# Mutating a minibinder against a bacterial PBP domain-containing protein

The target is a bacterial PBP domain-containing protein: MTTTNKILFGLLIWAASANGQVAVIAHKAAPLDSLTKAQLLDYYSCEVKHWSKNQPVLVVDLKQQSEAKAAFYRFLGITASRMKSIWLKKLLMGEGVEPLVVKSEEEMLKKVASTPGALGFISADKVTDEVKTLLRITSTEKQP

Starting binder: SLIDETRRLLAEAARKAKASGDPRKIRIARRGVDLFEDMIEEGDVKDDPLREHIGDIRSLIAEIEA

Co-folded model of the target and the binder:
């Protein structure tokens, strides 16, 4: 019933793919419209724990191995394994909580859309208007 | 190695939680074991020596749940 509208932009899908491989997404209530790379790293590593007063950041990680996940962590300049070690250390020190974990990009979209404060990532061609896009990451972006 | 350093940190936290008897510290250690398992899975899908740490994790969980 709703699946036919997913192809409404068939001619424009190619242009959207050329603009970015990964979208950094947040719940629509997020008080920011965009993120820098440094801000994204600070949020994902739990260095900055709040969007604003009384609005905690809830990091969502993807268990499934995918090109989007690889591109996301490559952009941040940190491996998924090293990020997990950072989360574990902060958990044990009482300085943060472990991320929410989803198994698929479909679950990522649903979790971020339904969870105030959620911050996640998804393949750019799978983003819908149910979430807010804060940043688009290209697969050709160089790491300094 | 990062895995060895992380395992030592988690094992120490688990021992302290067990010695304290504090249910909140025990729950944090259990969540830490879950996260450590995920970390191993990220880095060692193809590496047999890292799979031996799964057995260590199971033993650690048994210690903190007793």
């Amino acid at each position: 019933m709703t699946t036919t509208n997913k192809i409404l932009f068939g001619l424009l899908i190619w242009a959207a793919s050329a603009n970015g491989q990964v979208a950094v997404i947040a719940h629509k209530a997020a008080p920011l419209d965009s993120l820098t790379k440094a801000q994204l790293l600070d949020y994902y590593s739990c260095e900055v724990k709040h969007w604003s007063k009384n609005q905690p950041v809830l990091v969502v990680d993807l268990k499934q191995q995918s090109e989007a996940k690889a591109a996301f962590y490559r952009f941040l300049g940190i491996t998924a394994s090293r990020m997990k070690s950072i989360w574990l250390k902060k958990l044990l020190m009482g300085e943060g909580v472990e991320p929410l974990v989803v198994k698929s990009e479909e679950e990522m979209l649903k979790k971020v859309a339904s969870t105030p404060g959620a911050l996640g990532f998804i393949s750019a061609d799978k983003v819908t208007d149910e979430v807010k896009t804060l940043l688009r990451i290209t697969s050709t972006e160089k790491q300094p | 190695s990062l895995i060895d350093e992380t395992r030592r940190l988690l094992a120490e936290a688990a021992r302290k939680a067990k010695a304290s008897g504090d249910p909140r510290k025990i729950r944090i250690a259990r969540r830490g074991v879950d996260l450590f398992e995920d970390m191993i899975e990220e880095g060692d899908v193809k590496d047999d020596p890292l799979r031996e740490h799964i057995g260590d994790i199971r033993s650690l969980i048994a210690e903190i749940e007793a």

All structures and outcomes here come from computational prediction, not from measurement in an assay.

## The central helix and its neighbors

Variant 1 puts R31F+E42L into the binder and is predicted to destabilize the complex severely. Both positions lie on helix 2. R31 forms a salt bridge with target E98, while E42 pairs with target K69 and K84 and hydrogen-bonds to target Q65. In a shifted pose, F31 rests against target W87 and P99, and L42 only grazes target S81. Hydrophobic contact seems a poor substitute for these charge pairs.

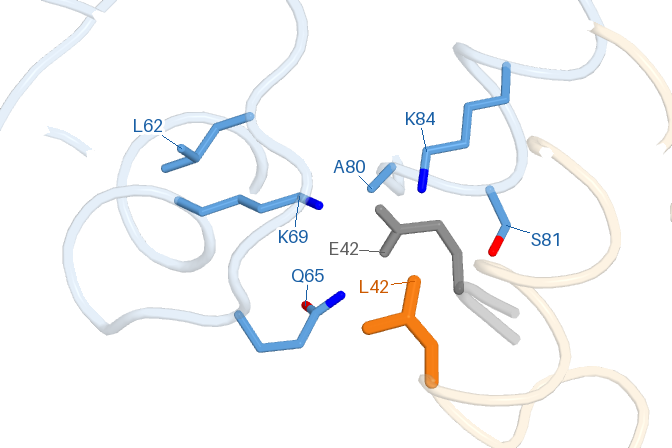
E42L among target L62, Q65, K69, A80, S81 and K84, with the old side chain in gray, the new one in orange and target residues in blue. These views use one predicted model apiece and draw its polar contacts as dashes; some don't hold up in repeat predictions, and the text doesn't count them.

With L9H+M39Y, variant 2 has much weaker predicted binding than the starting design. On binder helix 1, H9 still meets target K89 but loses the leucine's hydrophobic contact with target L92. On helix 2, Y39 keeps target K84 and trades target S85 for S81, while binder E42 leaves target A80. The rings may fit less well than the aliphatic chains.

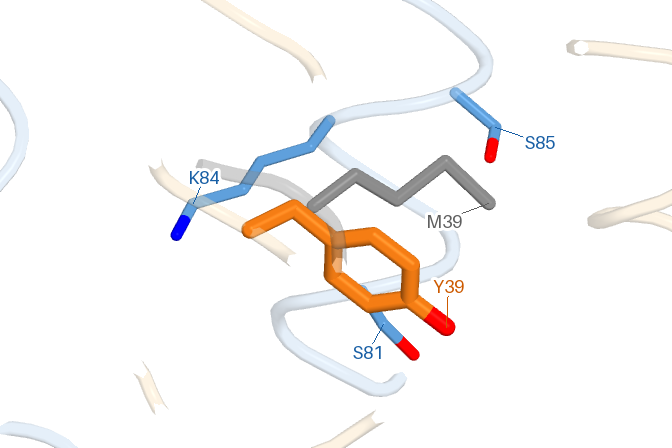
M39Y beside target S81, K84 and S85.

Variant 3, G43M+H53F, is predicted to stabilize the complex greatly and becomes the best design so far. Binder G43 has no consistent partner, whereas M43 reaches from helix 2 to target S81. Position 53 on helix 3 makes no lasting contact in either form. Binder E5 and T6 also gain contact with target K89, though binder A13 loses target L92. The methionine plausibly extends the interface, but an indirect effect of F53 cannot be excluded.

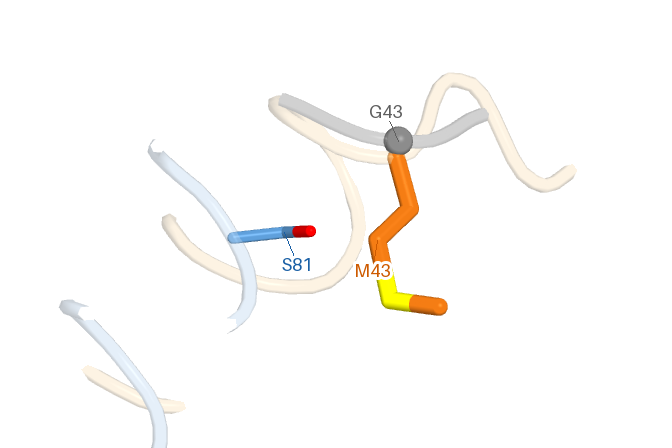
G43M next to target S81.

## Around target L91, L92 and E98

Variant 4 adds R31Q+G32A to the design carrying M43 and F53, and predicted binding is weaker. Q31 replaces the salt bridge to target E98 with a hydrogen bond and no longer lies against target L91. A32 settles on target L92, which the glycine only skims. Arginine may suit position 31 because it offers both a charge and a long nonpolar stem.

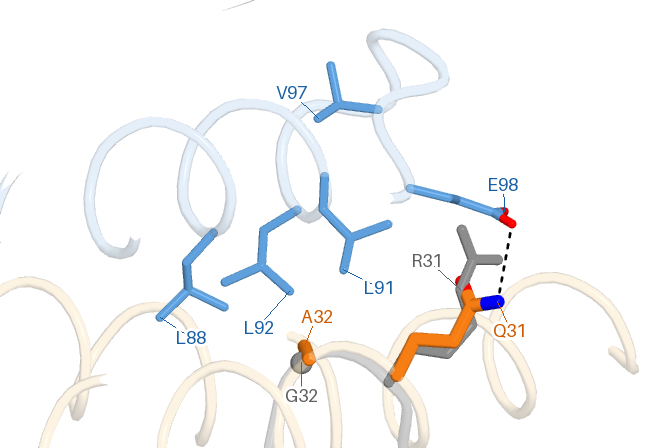
R31Q+G32A with target L88, L91, L92, V97 and E98.

Predicted binding is far weaker for variant 5, I3K+R31F. Position 3 on helix 1 has no regular target partner before or after. F31 gives up target L91 and E98 for target K84, W87, L88 and P99, and the binder adopts a different pose. Losing the salt bridge may remove an anchor that sets its orientation.

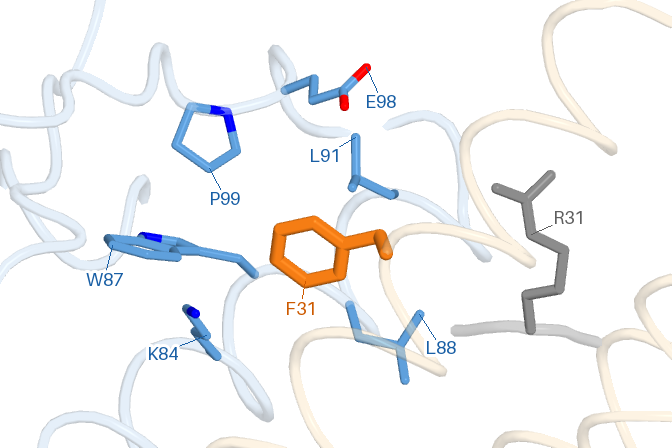
R31F near target K84, W87, L88, L91, E98 and P99, with the old binder laid onto the new pose.

Variant 6 combines I28K+D38E on helix 2 and is predicted to destabilize the complex strongly. K28 still touches target L91 and L92, but brings a charge to a hydrophobic patch, probably at a cost. Binder E38 pairs with target K84, where D38 pairs with target K63. Binder E41 also loses its bridge to target K63, and binder R31 comes off target L91.

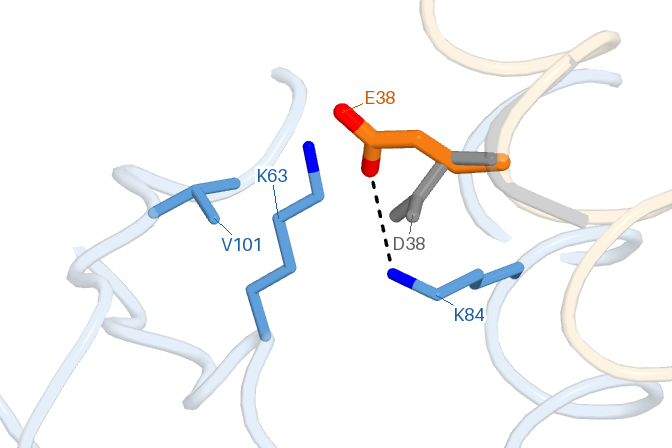
D38E with target K63, K84 and V101.

## The target helix from A80 to K89

In variant 7, L9Y+M39E makes predicted binding much weaker. Y9 adds a hydrogen bond to target K89, but binder E5 and T6 lose contact with that lysine. E39 hydrogen-bonds to target S85 in place of the methionine's broad contact with target S81, K84 and S85. The new hydrogen bonds apparently do not repay the lost packing.

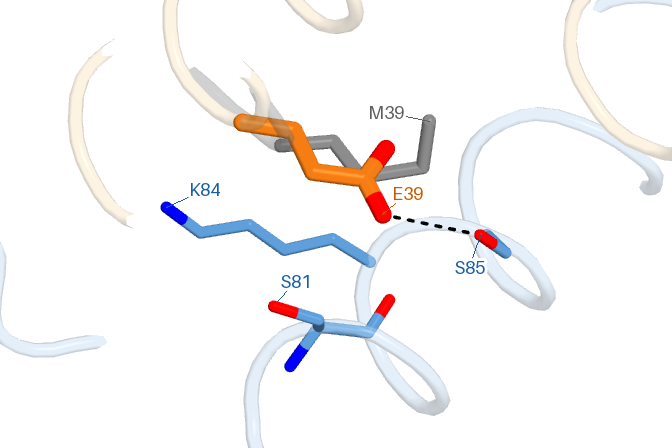
M39E against target S81, K84 and S85.

Variant 8, G32T+E42D, is predicted to destabilize the complex by a wide margin. T32 presses against target L88, L91 and L92, where glycine sits lightly, and binder T6 and L10 lose contacts, perhaps through crowding. D42 keeps its bonds to target Q65 and K69 and forms a salt bridge with target K84. However, the shorter acid no longer lies along target S81 and K84, and it sits near the like charge of target D61.

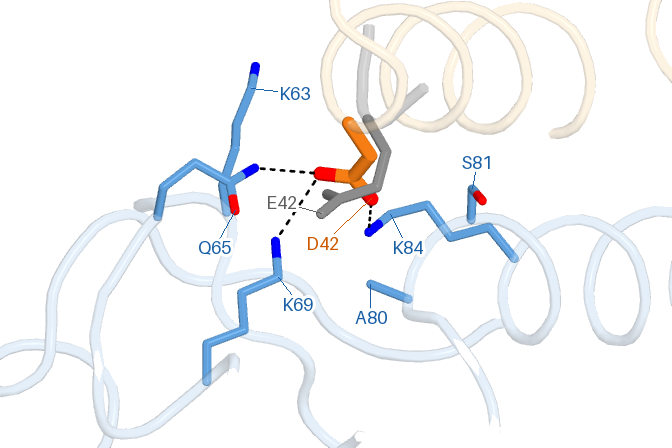
E42D among target K63, Q65, K69, A80, S81 and K84.

Variant 9 carries T6G+D38S+I61L, and predicted binding is stronger, so all three join M43 and F53 in the best design so far. T6 contacts target S85, L88 and K89, whereas G6 merely brushes target L88. S38 exchanges the salt bridge with target K63 for a hydrogen bond to target K84, and binder E41 loses target K63 too. Position 61 on helix 3 stays off the interface. These changes are mostly losses and do not explain the gain.

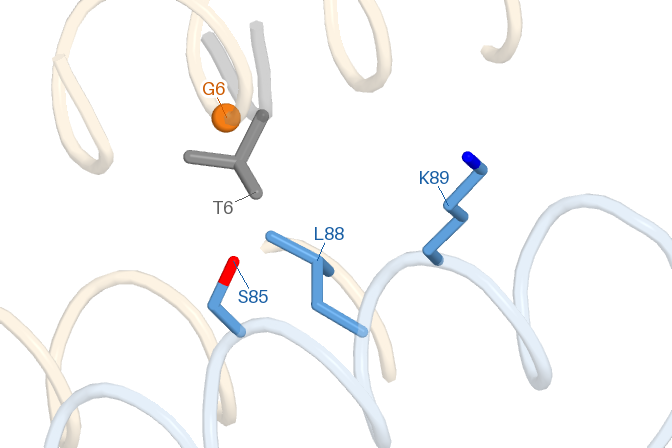
T6G facing target S85, L88 and K89.

For variant 10, L10W+L35M+E42T, predicted binding is far weaker than for the new best design so far. The mutations replace binder L10 against target L92, binder L35 against target K84, W87 and L88, and the glutamate that holds target Q65 and K69. The binder cannot be placed reliably, so its new contacts are unknown.

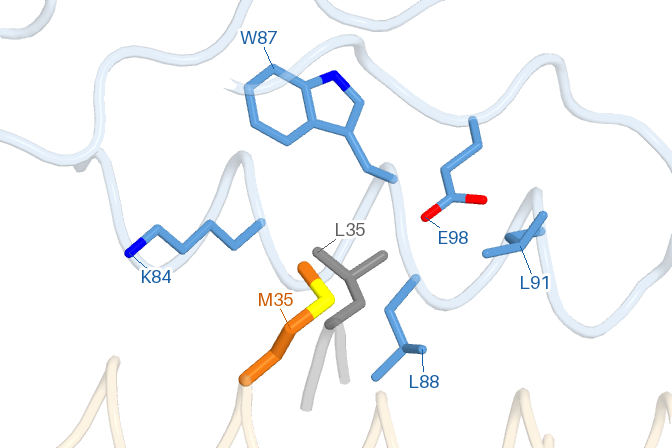
L35M with target K84, W87, L88, L91 and E98.

Variant 11 restores two starting residues through S38D+M43G and is predicted to destabilize the complex. D38 touches target K84 without the serine's hydrogen bond, and G43 hardly reaches target S81. Binder E41 regains its salt bridge to target K63, which does not compensate. This suggests that S38, M43 or both contribute, without separating them.

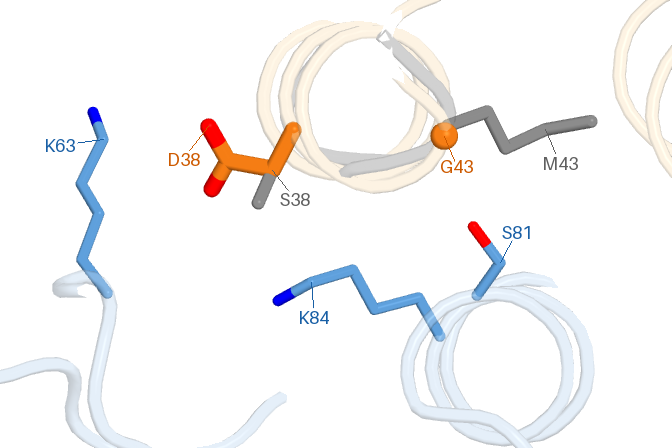
S38D+M43G beside target K63, S81 and K84.

Variant 12, L9W+M39H, gives much weaker predicted binding. W9 keeps target K89 and adds target L88, but H39 retains only target K84 of the methionine's partners. Binder L35 loses target K84, and binder E42 gains a salt bridge to it while leaving target A80 and S81. Extra contact on helix 1 seems not to offset looser packing along helix 2.

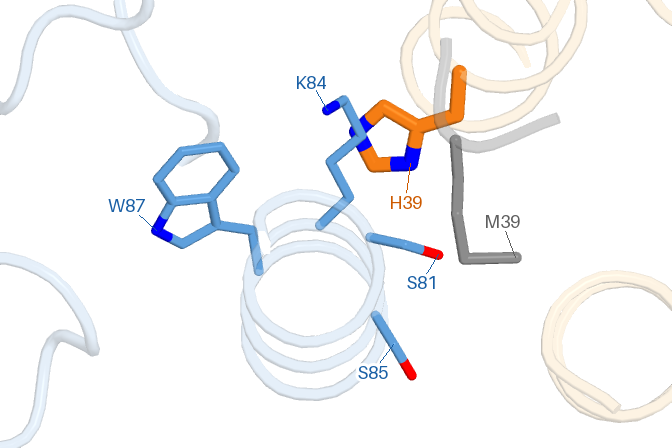
M39H near target S81, K84, S85 and W87.

## The flanking loops and the helix between them

Variant 13 introduces R31F+G32A+S38D and is predicted to destabilize the complex substantially. F31 lies against target L91, E98 and P99 but cannot form the arginine's salt bridge. A32 meets target L88, and D38 pairs with target K63 instead of bonding to target K84. The binder shifts, and its L2, L9 and L10 all lose contacts, so the new interactions may come at the expense of helix 1.

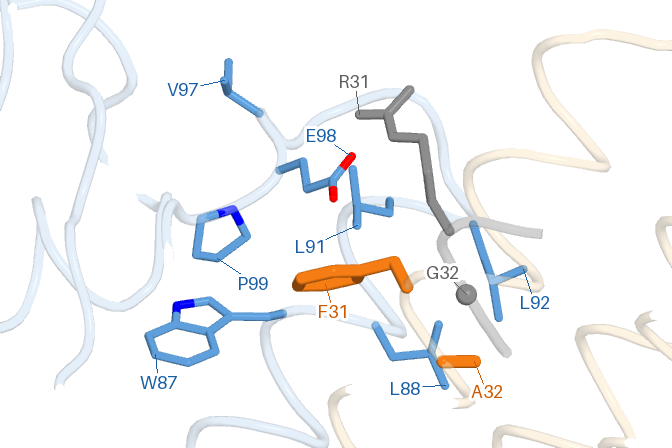
R31F+G32A among target W87, L88, L91, L92, E98 and P99.

Predicted binding is weaker with G6S+S38D+M39F, variant 14. S6, like the glycine, makes only glancing contact. F39 keeps the methionine's partners, though binder L35 loses target K84. Salt bridges form between binder D38 and target K84 and between binder E41 and target K63, but D38 also approaches target D61. Repulsion there may offset the attraction, a cost that neutral serine would avoid.

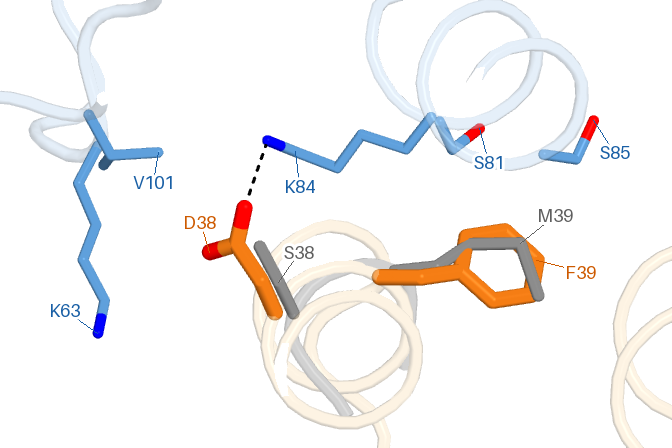
M39F+S38D with target K63, S81, K84, S85 and V101.

Variant 15, L9H+E42Y, is predicted to destabilize the complex. H9 touches target K89 as leucine does. Y42 still covers target A80, S81 and K84, but lacks the hydrogen bond to target Q65 and the salt bridge to target K69. Binder L35, S38 and M39 lose contacts too, suggesting that the ring disturbs its neighbors.

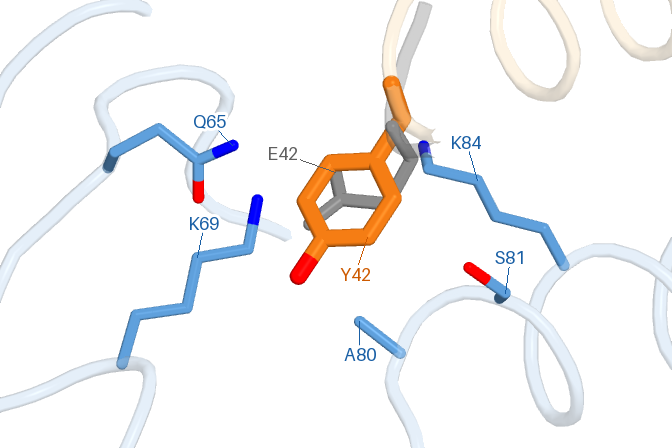
E42Y beside target Q65, K69, A80, S81 and K84.

In variant 16, E5N+R31N+E42Q replaces three charged side chains with amides, and predicted binding is far weaker. N5 loses the faint contact with target S85 and K89. N31 scarcely reaches target L91 and E98. Q42 preserves the glutamate's packing and its hydrogen bond to target Q65, but not the salt bridge to target K69. The missing charge pairs at binder positions 31 and 42 are a likely cause.

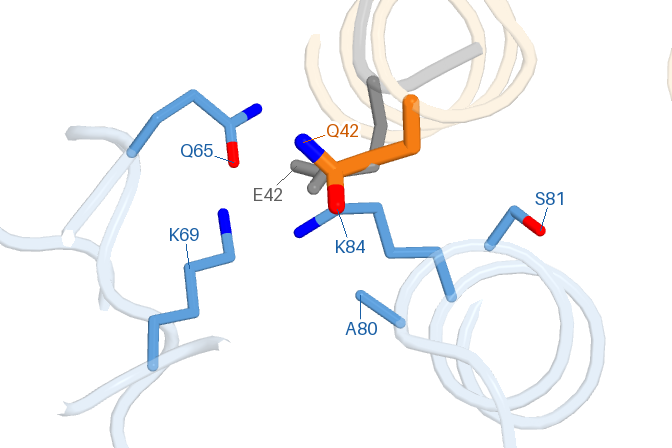
E42Q with target Q65, K69, A80, S81 and K84.

Variant 17 places L9F+A13L on helix 1 and is predicted to destabilize the complex sharply. F9 leaves target K89, and both new side chains only skim target L92, against which A13 sits well. As the binder shifts, its R27 finds target E98 and its D47 finds target T79, while its L2, I28 and R31 lose contacts. The added bulk may push the binder out of position.

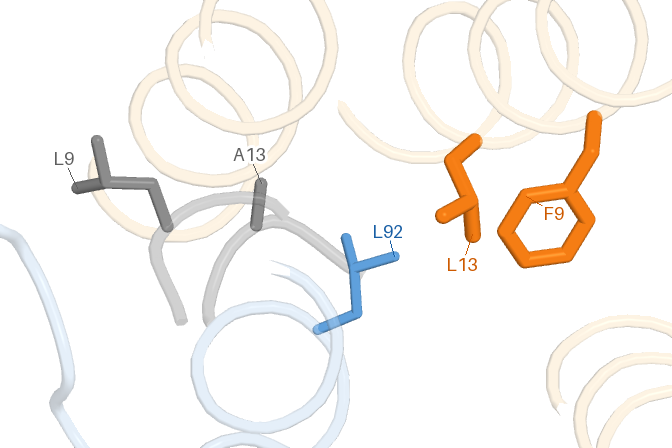
L9F+A13L near target L92, with the old binder laid onto the new pose.

Variant 18 applies R31F+E42L to the best design so far, and predicted binding is much weaker. The mutations remove the charges that pair with target E98 and K69, and no dependable arrangement of the complex emerges. As the same pair also fares badly in the starting design, the mutations carried forward do not appear to make up for that loss.

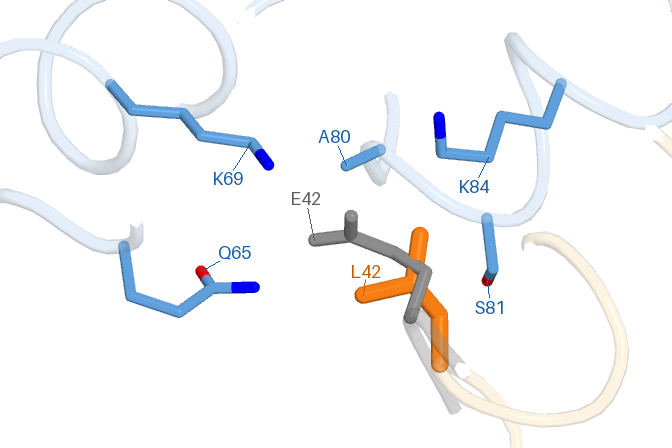
E42L against target Q65, K69, A80, S81 and K84.

## The whole interface

The best design overall is variant 9, which carries T6G+D38S+G43M+H53F+I61L. Its interface is confidently modelled, and its predicted binding is much stronger than that of the starting design.

Final binder: SLIDEGRRLLAEAARKAKASGDPRKIRIARRGVDLFESMIEEMDVKDDPLREFIGDIRSLLAEIEA

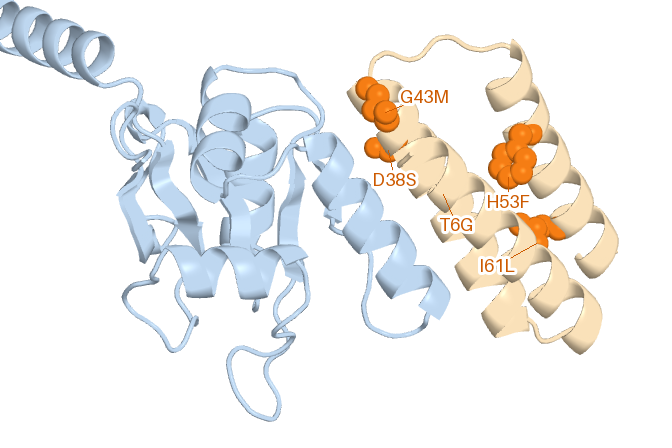
The final complex, with the target in pale blue, the binder in pale orange and the side chains that differ from the start as orange spheres.

For this target, the predictions favor a binder helix with a hydrophobic middle between two long, charged side chains. Binder R31 pairs with target E98 and lies along target L91. Binder E42 pairs with target K69, hydrogen-bonds to target Q65 and covers target A80, S81 and K84. Every variant replacing either has weaker predicted binding, even with a shorter acid or a similar amide at position 42.

Aliphatic side chains are favored along the target helix. Binder L35 meets target K84, W87 and L88, with binder F36 also on target L88. Binder M39 spans target S81, K84 and S85, and binder M43 adds cover at target S81. Binder I28, L10 and A13 gather around target L92, while binder L9 meets target K89 and binder L2 meets target S81, R82 and S85. The favored design keeps small residues at binder positions 6, 32 and 38, with neutral S38 bonding to target K84.

The predictions argue against rings at binder positions 9, 31 and 39, extra bulk at 13 and 32, charges at 28 and 39, and acids close to target D61. Because every variant changes several residues, each of these preferences is an inference from combined mutations.